# Reading a Helical Binder's Contacts with a Tail Protein

A phenylalanine lies exposed on a strand of this tail protein from a Gammaproteobacteria bacterium, among nonpolar and charged neighbours. A 79-residue minibinder sets two helices against that surface.

Target: MTLLDTNSVIRKYLTTASAETNPLIALVGGIANPRIYCPRLPENTILPAVGFFTRGGTSTPYIPDIPTPSVQFDCWAKDSATEKGSVVARNVYRKLYDALQGIQNIKVSIGGVDYYILSAREEVQGQDLVDNEIQNYFRVLTFFEIKVR

Starting binder: SEEEALEELYARHDEVYERYHPQMKEIQRELKEVQRERARNPSPATERRERELRRELRELMQRYRREVDRIYRRYLRRQ

Here is the predicted structure of the unmutated complex.
């Protein structure tokens, strides 16, 4: 684990039970095995699930002067016997947004080291992708600015 | 090496991100302005403008995602 890797801090926050994250976690498999992955969904992932990846943060030392990382999130779902995948994907996105938007100074402990999510704010509203390569698969793409220390 | 391949992958992704992300943010800024205007004074003209901006943003994000997906698929195939 890269201790300066913002992806690990963000994942730990999203997969740790709290009032803010519980609704998202419940939608993506529950606390025992929340389906929140970085940088991409594993092949044949059970849906719904979230994939995310940080751009320009401390995990990208090659571009050292990016002061505020941008994190892209894909909220995935597929059609089932009881629910439309597009509706499920949008609901996952709403719960992701609720978990992140406006949080401040959240302590995240990994391996006995404390990190802090200083702030999180949506940069680009979630958009349903209209050109899916796989029939019955849906995703909502969004970008958040998330500052980690 | 595997570390060099991963660094190249991230560099390619960052190039695509930098090409698209400023455009996404500009459209998002315009969309926020129209949304505020509609909250104050709803009209068919501002409703049409909002729909157009939403479409433009979605199309831009779709293109971005397709390019990123291609980069990652090539990398994963070579693993």
């Amino acid at each position: 684990m890269t201790l300066l890797d913002t992806n690990s801090v963000i994942r730990k926050y999203l997969t740790t039970a709290s009032a803010e994250t519980n609704p998202l976690i419940a939608l993506v498999g529950g606390i025992a095995n929340p389906r929140i992955y970085c940088p991409r969904l594993p092949e044949n992932t059970i849906l719904p699930a979230v994939g995310f990846f940080t751009r320009g943060g401390t995990s990208t030392p090659y571009i050292p002067d990016i002061p505020t990382p941008s994190v892209q999130f894909d909220c995935w779902a597929k059609d089932s016997a009881t629910e439309k995948g597009s509706v499920v994907a949008r609901n996952v996105y709403r719960k992701l947004y609720d978990a992140l938007q406006g949080i401040q100074n959240i302590k995240v402990s990994i391996g006995g080291v404390d990190y802090y999510i200083l702030s999180a704010r949506e940069e680009v509203q979630g958009q349903d992708l209209v050109d899916n390569e796989i029939q019955n698969y849906f995703r909502v793409l969004t970008f958040f600015e998330i500052k980690v220390r | 090496s595997e570390e060099e391949a991963l660094e190249e992958l991230y560099a390619r992704h960052d190039e695509v991100y930098e090409r698209y992300h400023p455009q996404m943010k500009e459209i998002q800024r315009e969309l926020k302005e129209v949304q505020r205007e509609r909250a104050r004074n709803p009209s068919p003209a501002t409703e049409r403008r909002e729909r157009e901006l939403r479409r433009e943003l979605r199309e831009l994000m779709q293109r971005y995602r397709r390019e990123v997906d291609r980069i990652y698929r090539r990398y994963l195939r070579r693993q």

All structures and binding changes here are computed predictions, unconfirmed by measurement. Mutations are always in the binder, and carry forward only when a variant beats the running best, initially the starting design.

## Both helices against the strands

Say we mutate histidine 13 to lysine, tyrosine 17 to alanine, glutamine 28 to glutamate and arginine 58 to glutamine. The originals meet, respectively, target Phe53/Arg55/Gln72, Arg55/Ser70/Phe143, Val124/Gln125 and, faintly, Gln127/Asp128. Gain, loss or no real change in predicted binding?

Result: A large loss, with no reliable pose. Removing the Tyr17 ring may contribute, but the mutations cannot be separated.

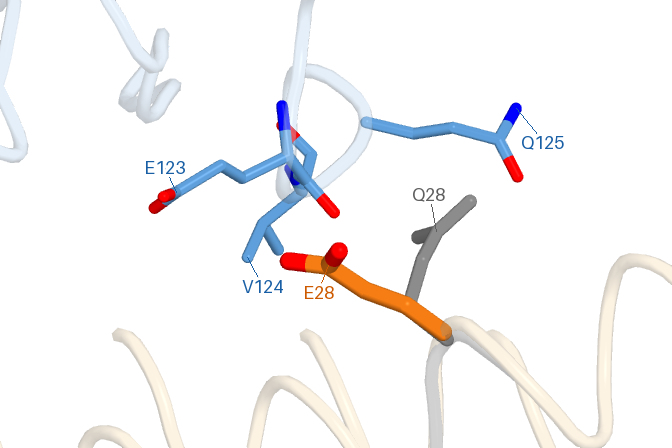
Glutamine 28 to glutamate on the earlier pose near target Val124 and Gln125, with old side chains gray, new ones orange and target residues blue. These views use one predicted model apiece and draw its polar contacts as dashes; the text goes by what most predictions agree on, which may be fewer bonds.

With tyrosine 10 to valine, replacing a ring that rests on target Phe53, is the binder predicted to become less sticky?

Result: Yes, much less, and its placement is uncertain. Valine is probably too short to replace that aromatic contact.

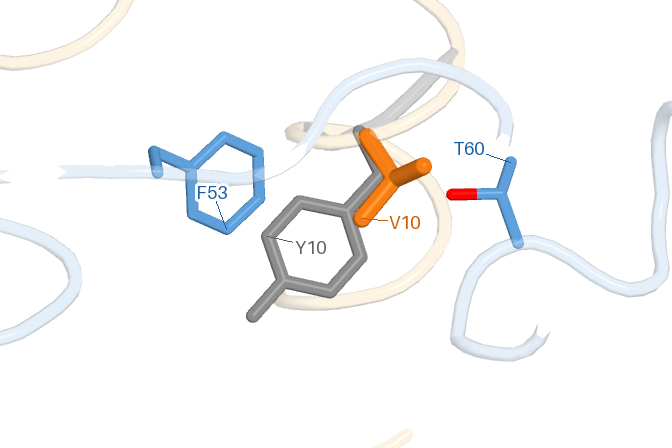
Tyrosine 10 to valine on the earlier pose, near target Phe53.

Is predicted binding impaired by histidine 21 to methionine, arginine 58 to tyrosine, glutamine 62 to methionine and aspartate 69 to tryptophan? The originals meet target Glu123/Phe143, Gln127/Asp128 (faintly), Leu129/Val130 and Arg139.

Result: Yes, impaired, without a dependable pose. Losing polar partners for target Val130 and Arg139 may contribute.

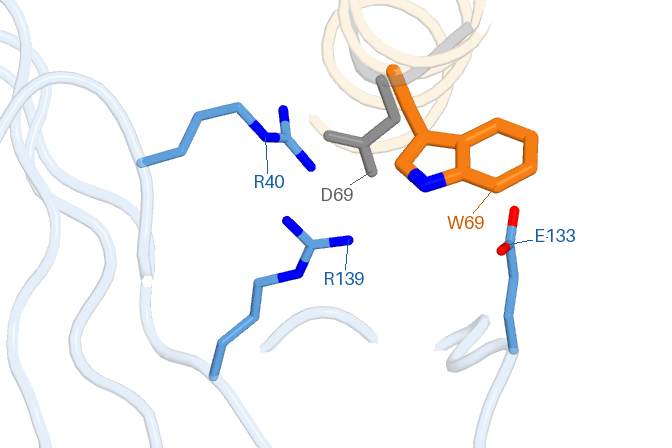
Aspartate 69 to tryptophan on the earlier pose, near target Arg139.

Binder Asp14 forms a salt bridge with target Arg55. Is aspartate 14 to glutamate a predicted improvement or regression?

Result: A regression, with uncertain docking. The charge is kept, so the extra length may fit poorly.

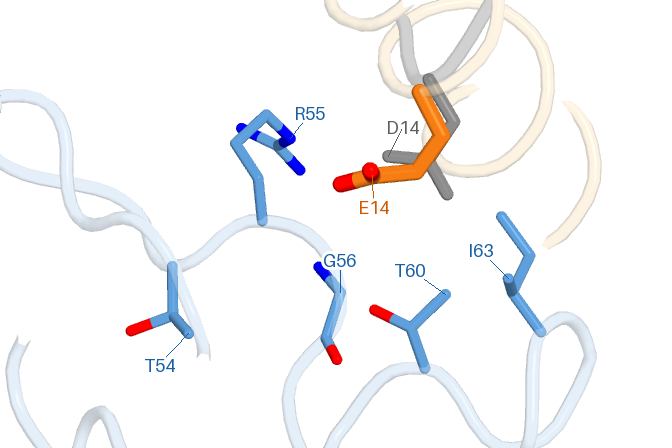
Aspartate 14 to glutamate on the earlier pose, near target Arg55.

## Around target Gln72, Leu141 and Arg139

Will arginine 54 to methionine, tyrosine 64 to valine, arginine 65 to glutamate and aspartate 69 to asparagine strengthen predicted engagement? Binder Arg54 grazes target Gln125/Gln127, Tyr64 meets target Gln72/Phe143, and the other two pair with target Asp74 and Arg139.

Result: No, it is far weaker, and no clear pose emerges. An aromatic contact and both salt-bridging charges disappear together, plausibly compounding the damage.

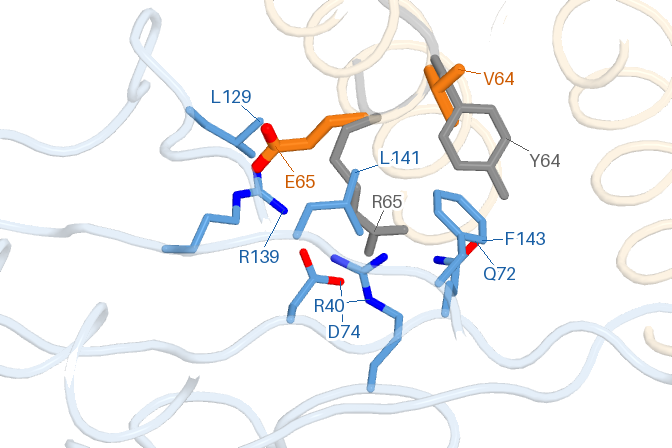
Arginine 65 to glutamate and tyrosine 64 to valine on the earlier pose, near target Gln72, Asp74 and Phe143.

Say we introduce methionine 61 to tyrosine, glutamine 62 to methionine, aspartate 69 to asparagine and tyrosine 72 to leucine. The originals touch target Val124/Gln127/Leu141/Phe143, Leu129/Val130, Arg139 and Arg40. Predicted gain, loss or neither?

Result: A large loss, with placement unresolved. Tyrosine may crowd the patch that flexible Met61 fits, though any of the four could be responsible.

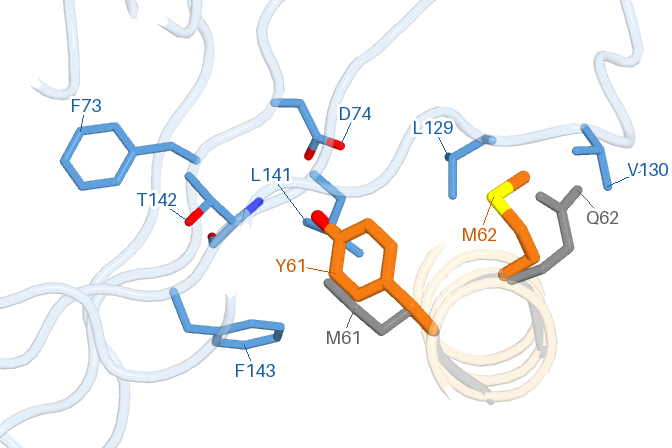
Methionine 61 to tyrosine and glutamine 62 to methionine on the earlier pose, near target Leu129, Leu141 and Phe143.

Binder Tyr64 hydrogen-bonds to target Gln72 and leans on target Phe143. Does tyrosine 64 to histidine make the modelled binder less sticky?

Result: Yes, much less, with no trustworthy pose. The smaller ring probably cannot serve both partners.

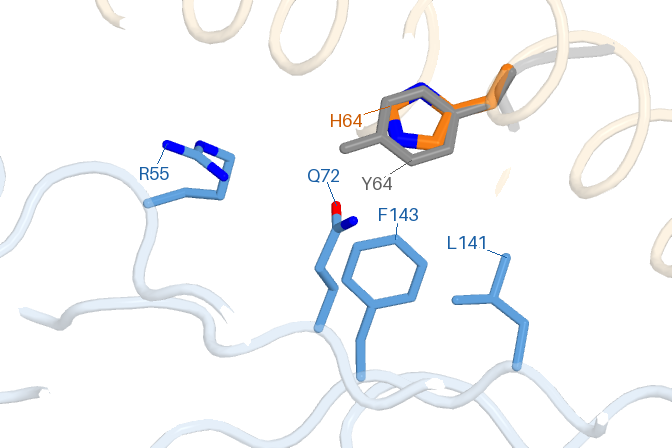
Tyrosine 64 to histidine on the earlier pose, near target Gln72 and Phe143.

Is predicted binding impaired by methionine 61 to histidine, arginine 66 to histidine, aspartate 69 to proline and arginine 73 to histidine? Binder Met61 covers the target's Leu141 patch, Arg66 has no steady partner, and the others pair with target Arg139 and Glu133.

Result: Yes, severely, leaving no settled pose. Proline may disrupt the helix, and histidine is a polar substitute for methionine.

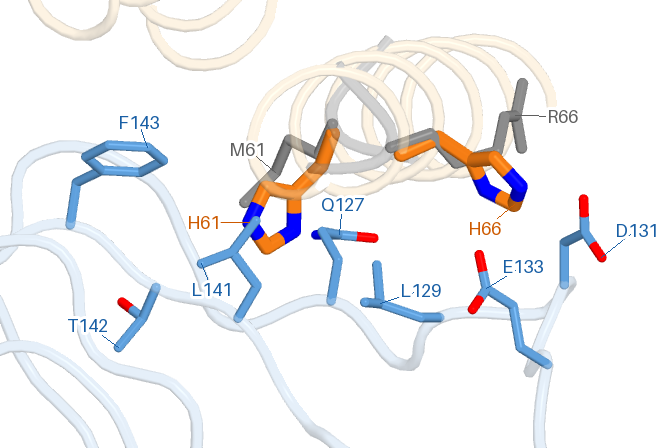
Methionine 61 and arginine 66 to histidine on the earlier pose, near target Leu129, Glu133 and Leu141.

## Along target Val124 and Phe143

Binder Gln28 hydrogen-bonds to target Gln125, and Leu57 lies against target Val124 and Gln127. Is glutamine 28 to phenylalanine with leucine 57 to glutamate a predicted improvement or regression?

Result: A large regression, with docking uncertain. Both plausibly mismatch: a ring replaces a hydrogen-bonding group, and a charge replaces nonpolar packing.

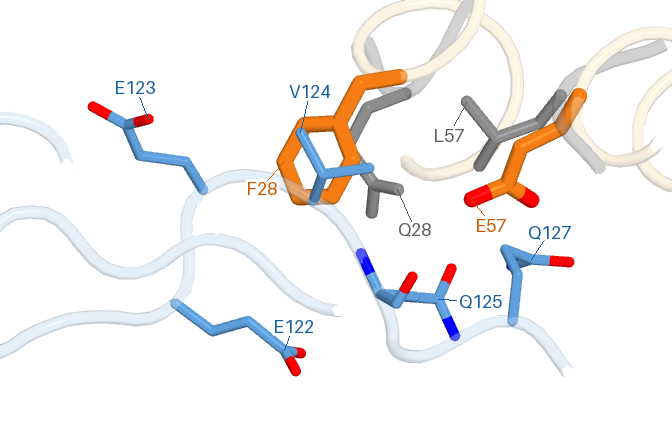
Glutamine 28 to phenylalanine and leucine 57 to glutamate on the earlier pose, near target Val124 and Gln125.

Will alanine 11 to glutamine with tyrosine 17 to arginine strengthen predicted engagement? Binder Ala11 touches target Tyr62, while Tyr17 spans target Arg55, Ser70 and Phe143.

Result: No, it is much weaker, without a reliable pose. The new arginine may be repelled by target Arg55.

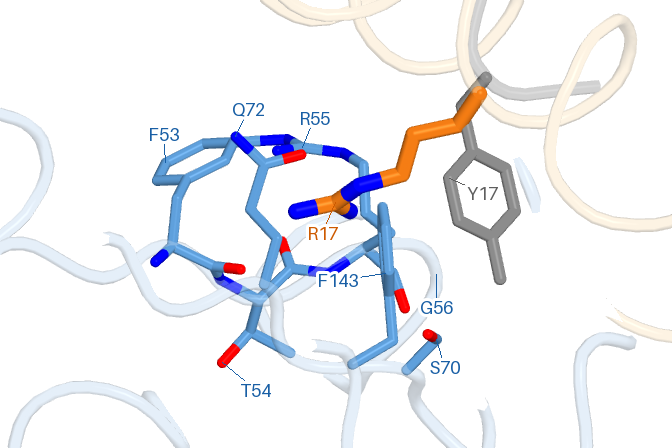
Tyrosine 17 to arginine on the earlier pose, near target Arg55, Ser70 and Phe143.

Say we make tyrosine 17 to phenylalanine, arginine 58 to lysine, methionine 61 to isoleucine and glutamine 62 to methionine. Binder Tyr17 and Gln62 hydrogen-bond to target Ser70 and Val130, Arg58 brushes target Gln127/Asp128, and Met61 covers the target's Leu141 patch. Predicted gain, loss or neither?

Result: A loss. Binder Lys58 bonds to the target's Asp128 backbone, but both earlier hydrogen bonds vanish and Ile61 misses target Val124 and Phe143. Binder Tyr10 and Arg65 also lose contacts, so the costs apparently outweigh the new bond.

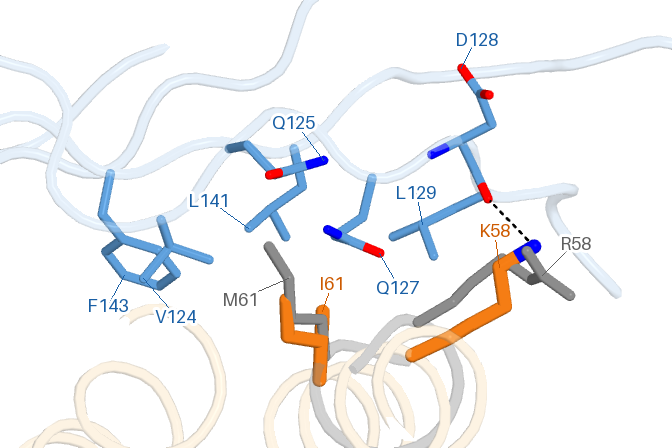
Methionine 61 to isoleucine and arginine 58 to lysine, near target Gln127, Asp128 and Leu141.

## Polar partners across the site

Binder Asp69 pairs with target Arg139. With aspartate 69 to isoleucine, is the binder predicted to be less sticky?

Result: Yes, far less, and its pose is unclear. Every replacement tried here removes the negative charge and appears in a losing variant, suggesting that the salt bridge matters.

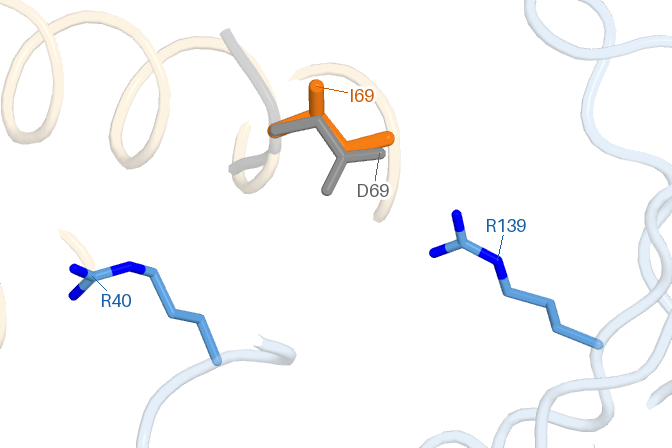
Aspartate 69 to isoleucine, near target Arg40 and Arg139.

Is predicted binding impaired by tyrosine 64 to valine alone, replacing the ring against target Gln72 and Phe143?

Result: Yes, greatly, with no dependable placement. Like histidine, valine seems to lack tyrosine's reach.

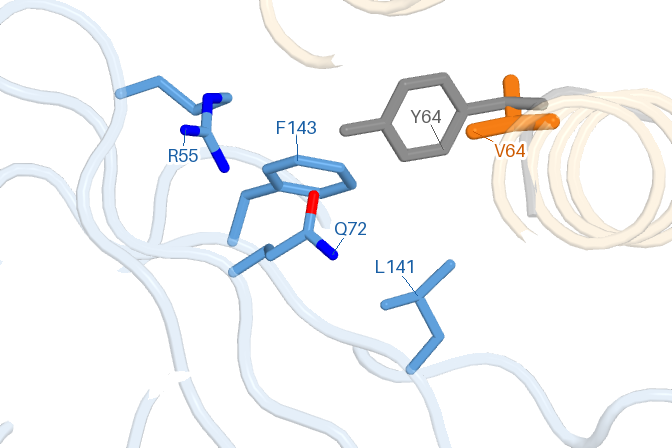
Tyrosine 64 to valine on the earlier pose, near target Gln72 and Phe143.

Binder Gln28 bonds to target Gln125, which binder Leu31 only grazes. Is glutamine 28 to proline with leucine 31 to alanine a predicted improvement or regression?

Result: A large regression, with docking unresolved. Proline offers no side-chain hydrogen bond and may kink the helix.

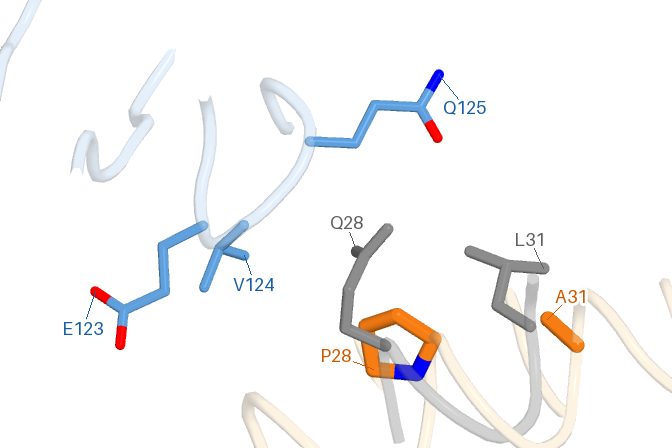
Glutamine 28 to proline and leucine 31 to alanine, near target Val124 and Gln125.

Binder Gln62 touches target Leu129 and bonds to the target's Val130 backbone. Will glutamine 62 to arginine strengthen predicted engagement?

Result: No, it weakens. The binder adopts a different pose, where Arg62 has no steady partner. Glutamine's compact amide may help hold the original alignment.

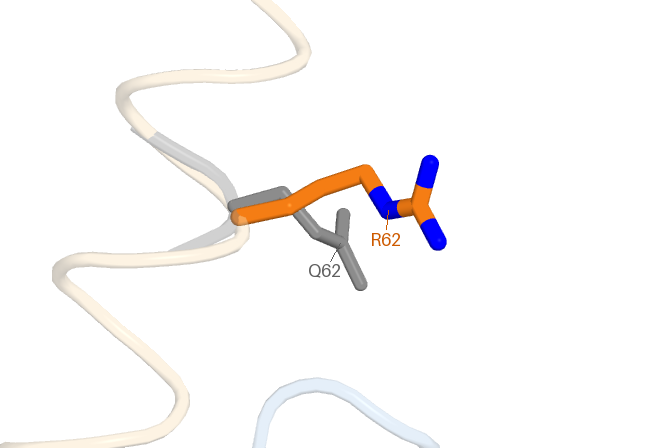
Glutamine 62 to arginine, with the old binder laid onto the new pose and no target residue close enough to draw.

## From target Arg40 across to Gln125

Say we introduce tyrosine 72 to tryptophan, where the tyrosine rests on target Arg40. Predicted gain, loss or neither?

Result: A gain, making this the running best. Binder Trp72 keeps target Arg40 and adds Pro39 and Phe53, probably because its broader ring spans all three.

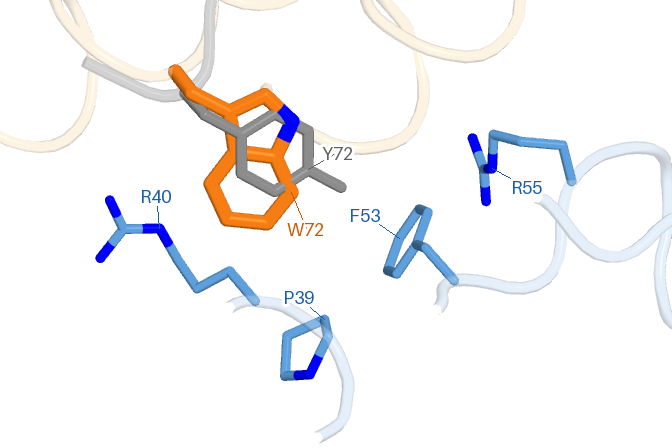
Tyrosine 72 to tryptophan, near target Pro39, Arg40 and Phe53.

Binder His21 bonds to target Glu123 and touches Phe143, while binder Gln28 meets target Val124 and Gln125. Do histidine 21 to phenylalanine and glutamine 28 to serine make the modelled binder less sticky?

Result: No, much stickier, and both carry forward. Binder Phe21 packs against target Glu123, Val124 and Phe143, and Ser28 keeps the bond to the target's Gln125 backbone. Binder Lys25 and Lys32 gain salt bridges to target Glu123 and Glu122, although Lys25 also approaches the like-charged target Arg121. Closer seating may explain the gain, but neither mutation is tested alone.

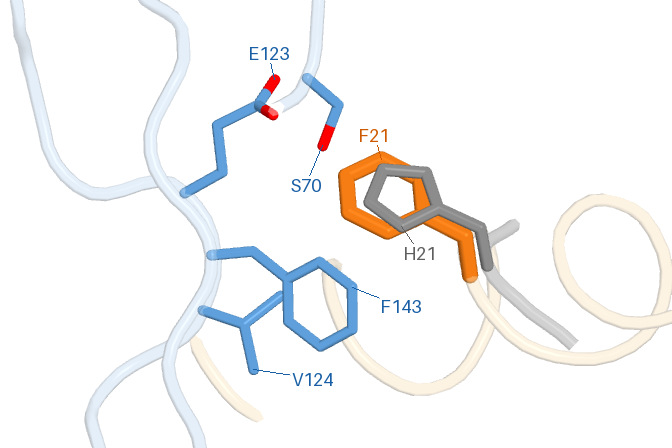
Histidine 21 to phenylalanine, near target Glu123, Val124 and Phe143.

Is predicted binding impaired by alanine 11 to arginine, aspartate 14 to threonine, arginine 65 to alanine and valine 68 to threonine? In the running best, Ala11 and Val68 lack steady partners, Asp14 grazes target Arg55, and Arg65 pairs with target Asp74 while touching Leu129 and Arg139.

Result: Not at all; it is enhanced, and all four carry forward. The new residues make faint contacts at most, which explains little. Relieving repulsion from target Arg139 might offset the lost salt bridge.

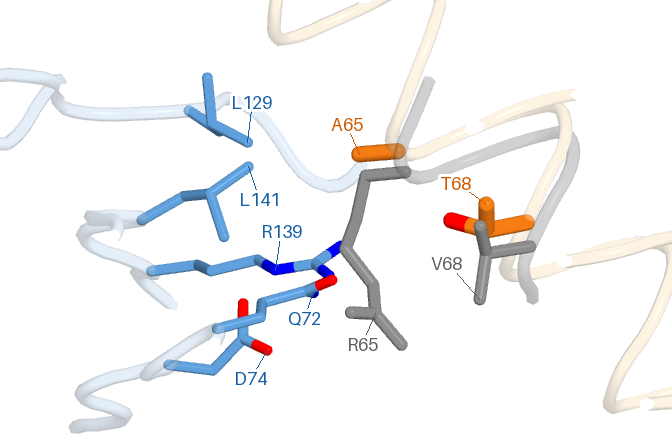
Arginine 65 to alanine and valine 68 to threonine, near target Asp74 and Arg139.

Are histidine 13 to serine, serine 28 to asparagine, leucine 31 to isoleucine and methionine 61 to phenylalanine together a predicted improvement or regression? The originals meet target Phe53, Val124/Gln125, Gln125/Gln127 (faintly) and the Leu141 patch.

Result: A regression. Binder Phe61 keeps the packing, and Ser13 and Asn28 add hydrogen bonds to target Arg55 and the Glu123 backbone. However, position 13 leaves target Phe53, and the salt bridges to target Glu122 and Glu123 disappear, perhaps costing more than the new bonds repay.

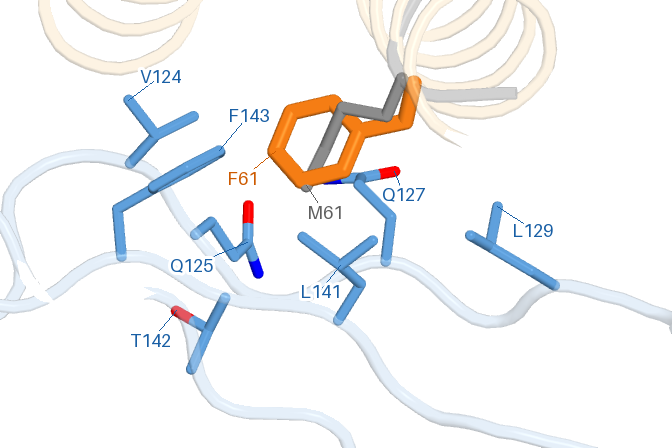
Methionine 61 to phenylalanine, near target Val124, Leu141 and Phe143.

## What the target favors

The best design carries Arg11, Thr14, Phe21, Ser28, Ala65, Thr68 and Trp72. It is predicted to bind far better than the start, with a confidently modelled interface.

Final binder: SEEEALEELYRRHTEVYERYFPQMKEISRELKEVQRERARNPSPATERRERELRRELRELMQRYARETDRIWRRYLRRQ

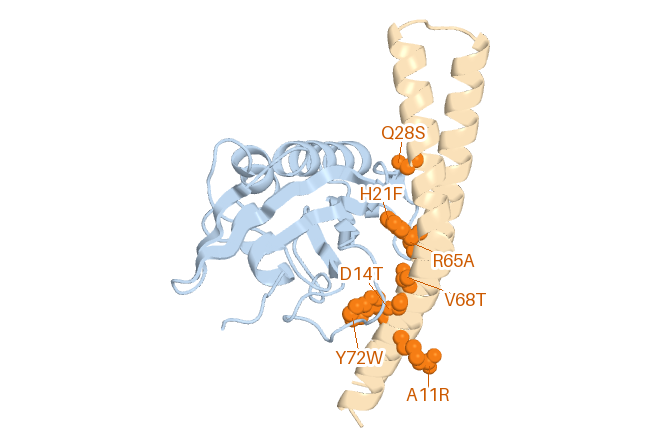
The final complex, with the target pale blue, the binder pale orange and changed side chains as orange spheres.

The predictions favor large rings at binder positions 10 and 72, beside target Phe53, and tyrosine at 64, reaching target Gln72 and Phe143. Binder Tyr17, Phe21, Met24, Leu57 and Met61 complete the packing around target Val124, Leu141 and Phe143, though their support comes from contacts and combined mutations.

Around that core, the models favor binder Asp69 opposite target Arg139, Gln62 and a small polar residue at 28 for backbone hydrogen bonds, and lysines at 25 and 32 facing the target's glutamates. They argue against shrinking the tyrosines at 10 and 64, neutralizing position 69 and, less directly, placing charge in the nonpolar patch or proline in either helix.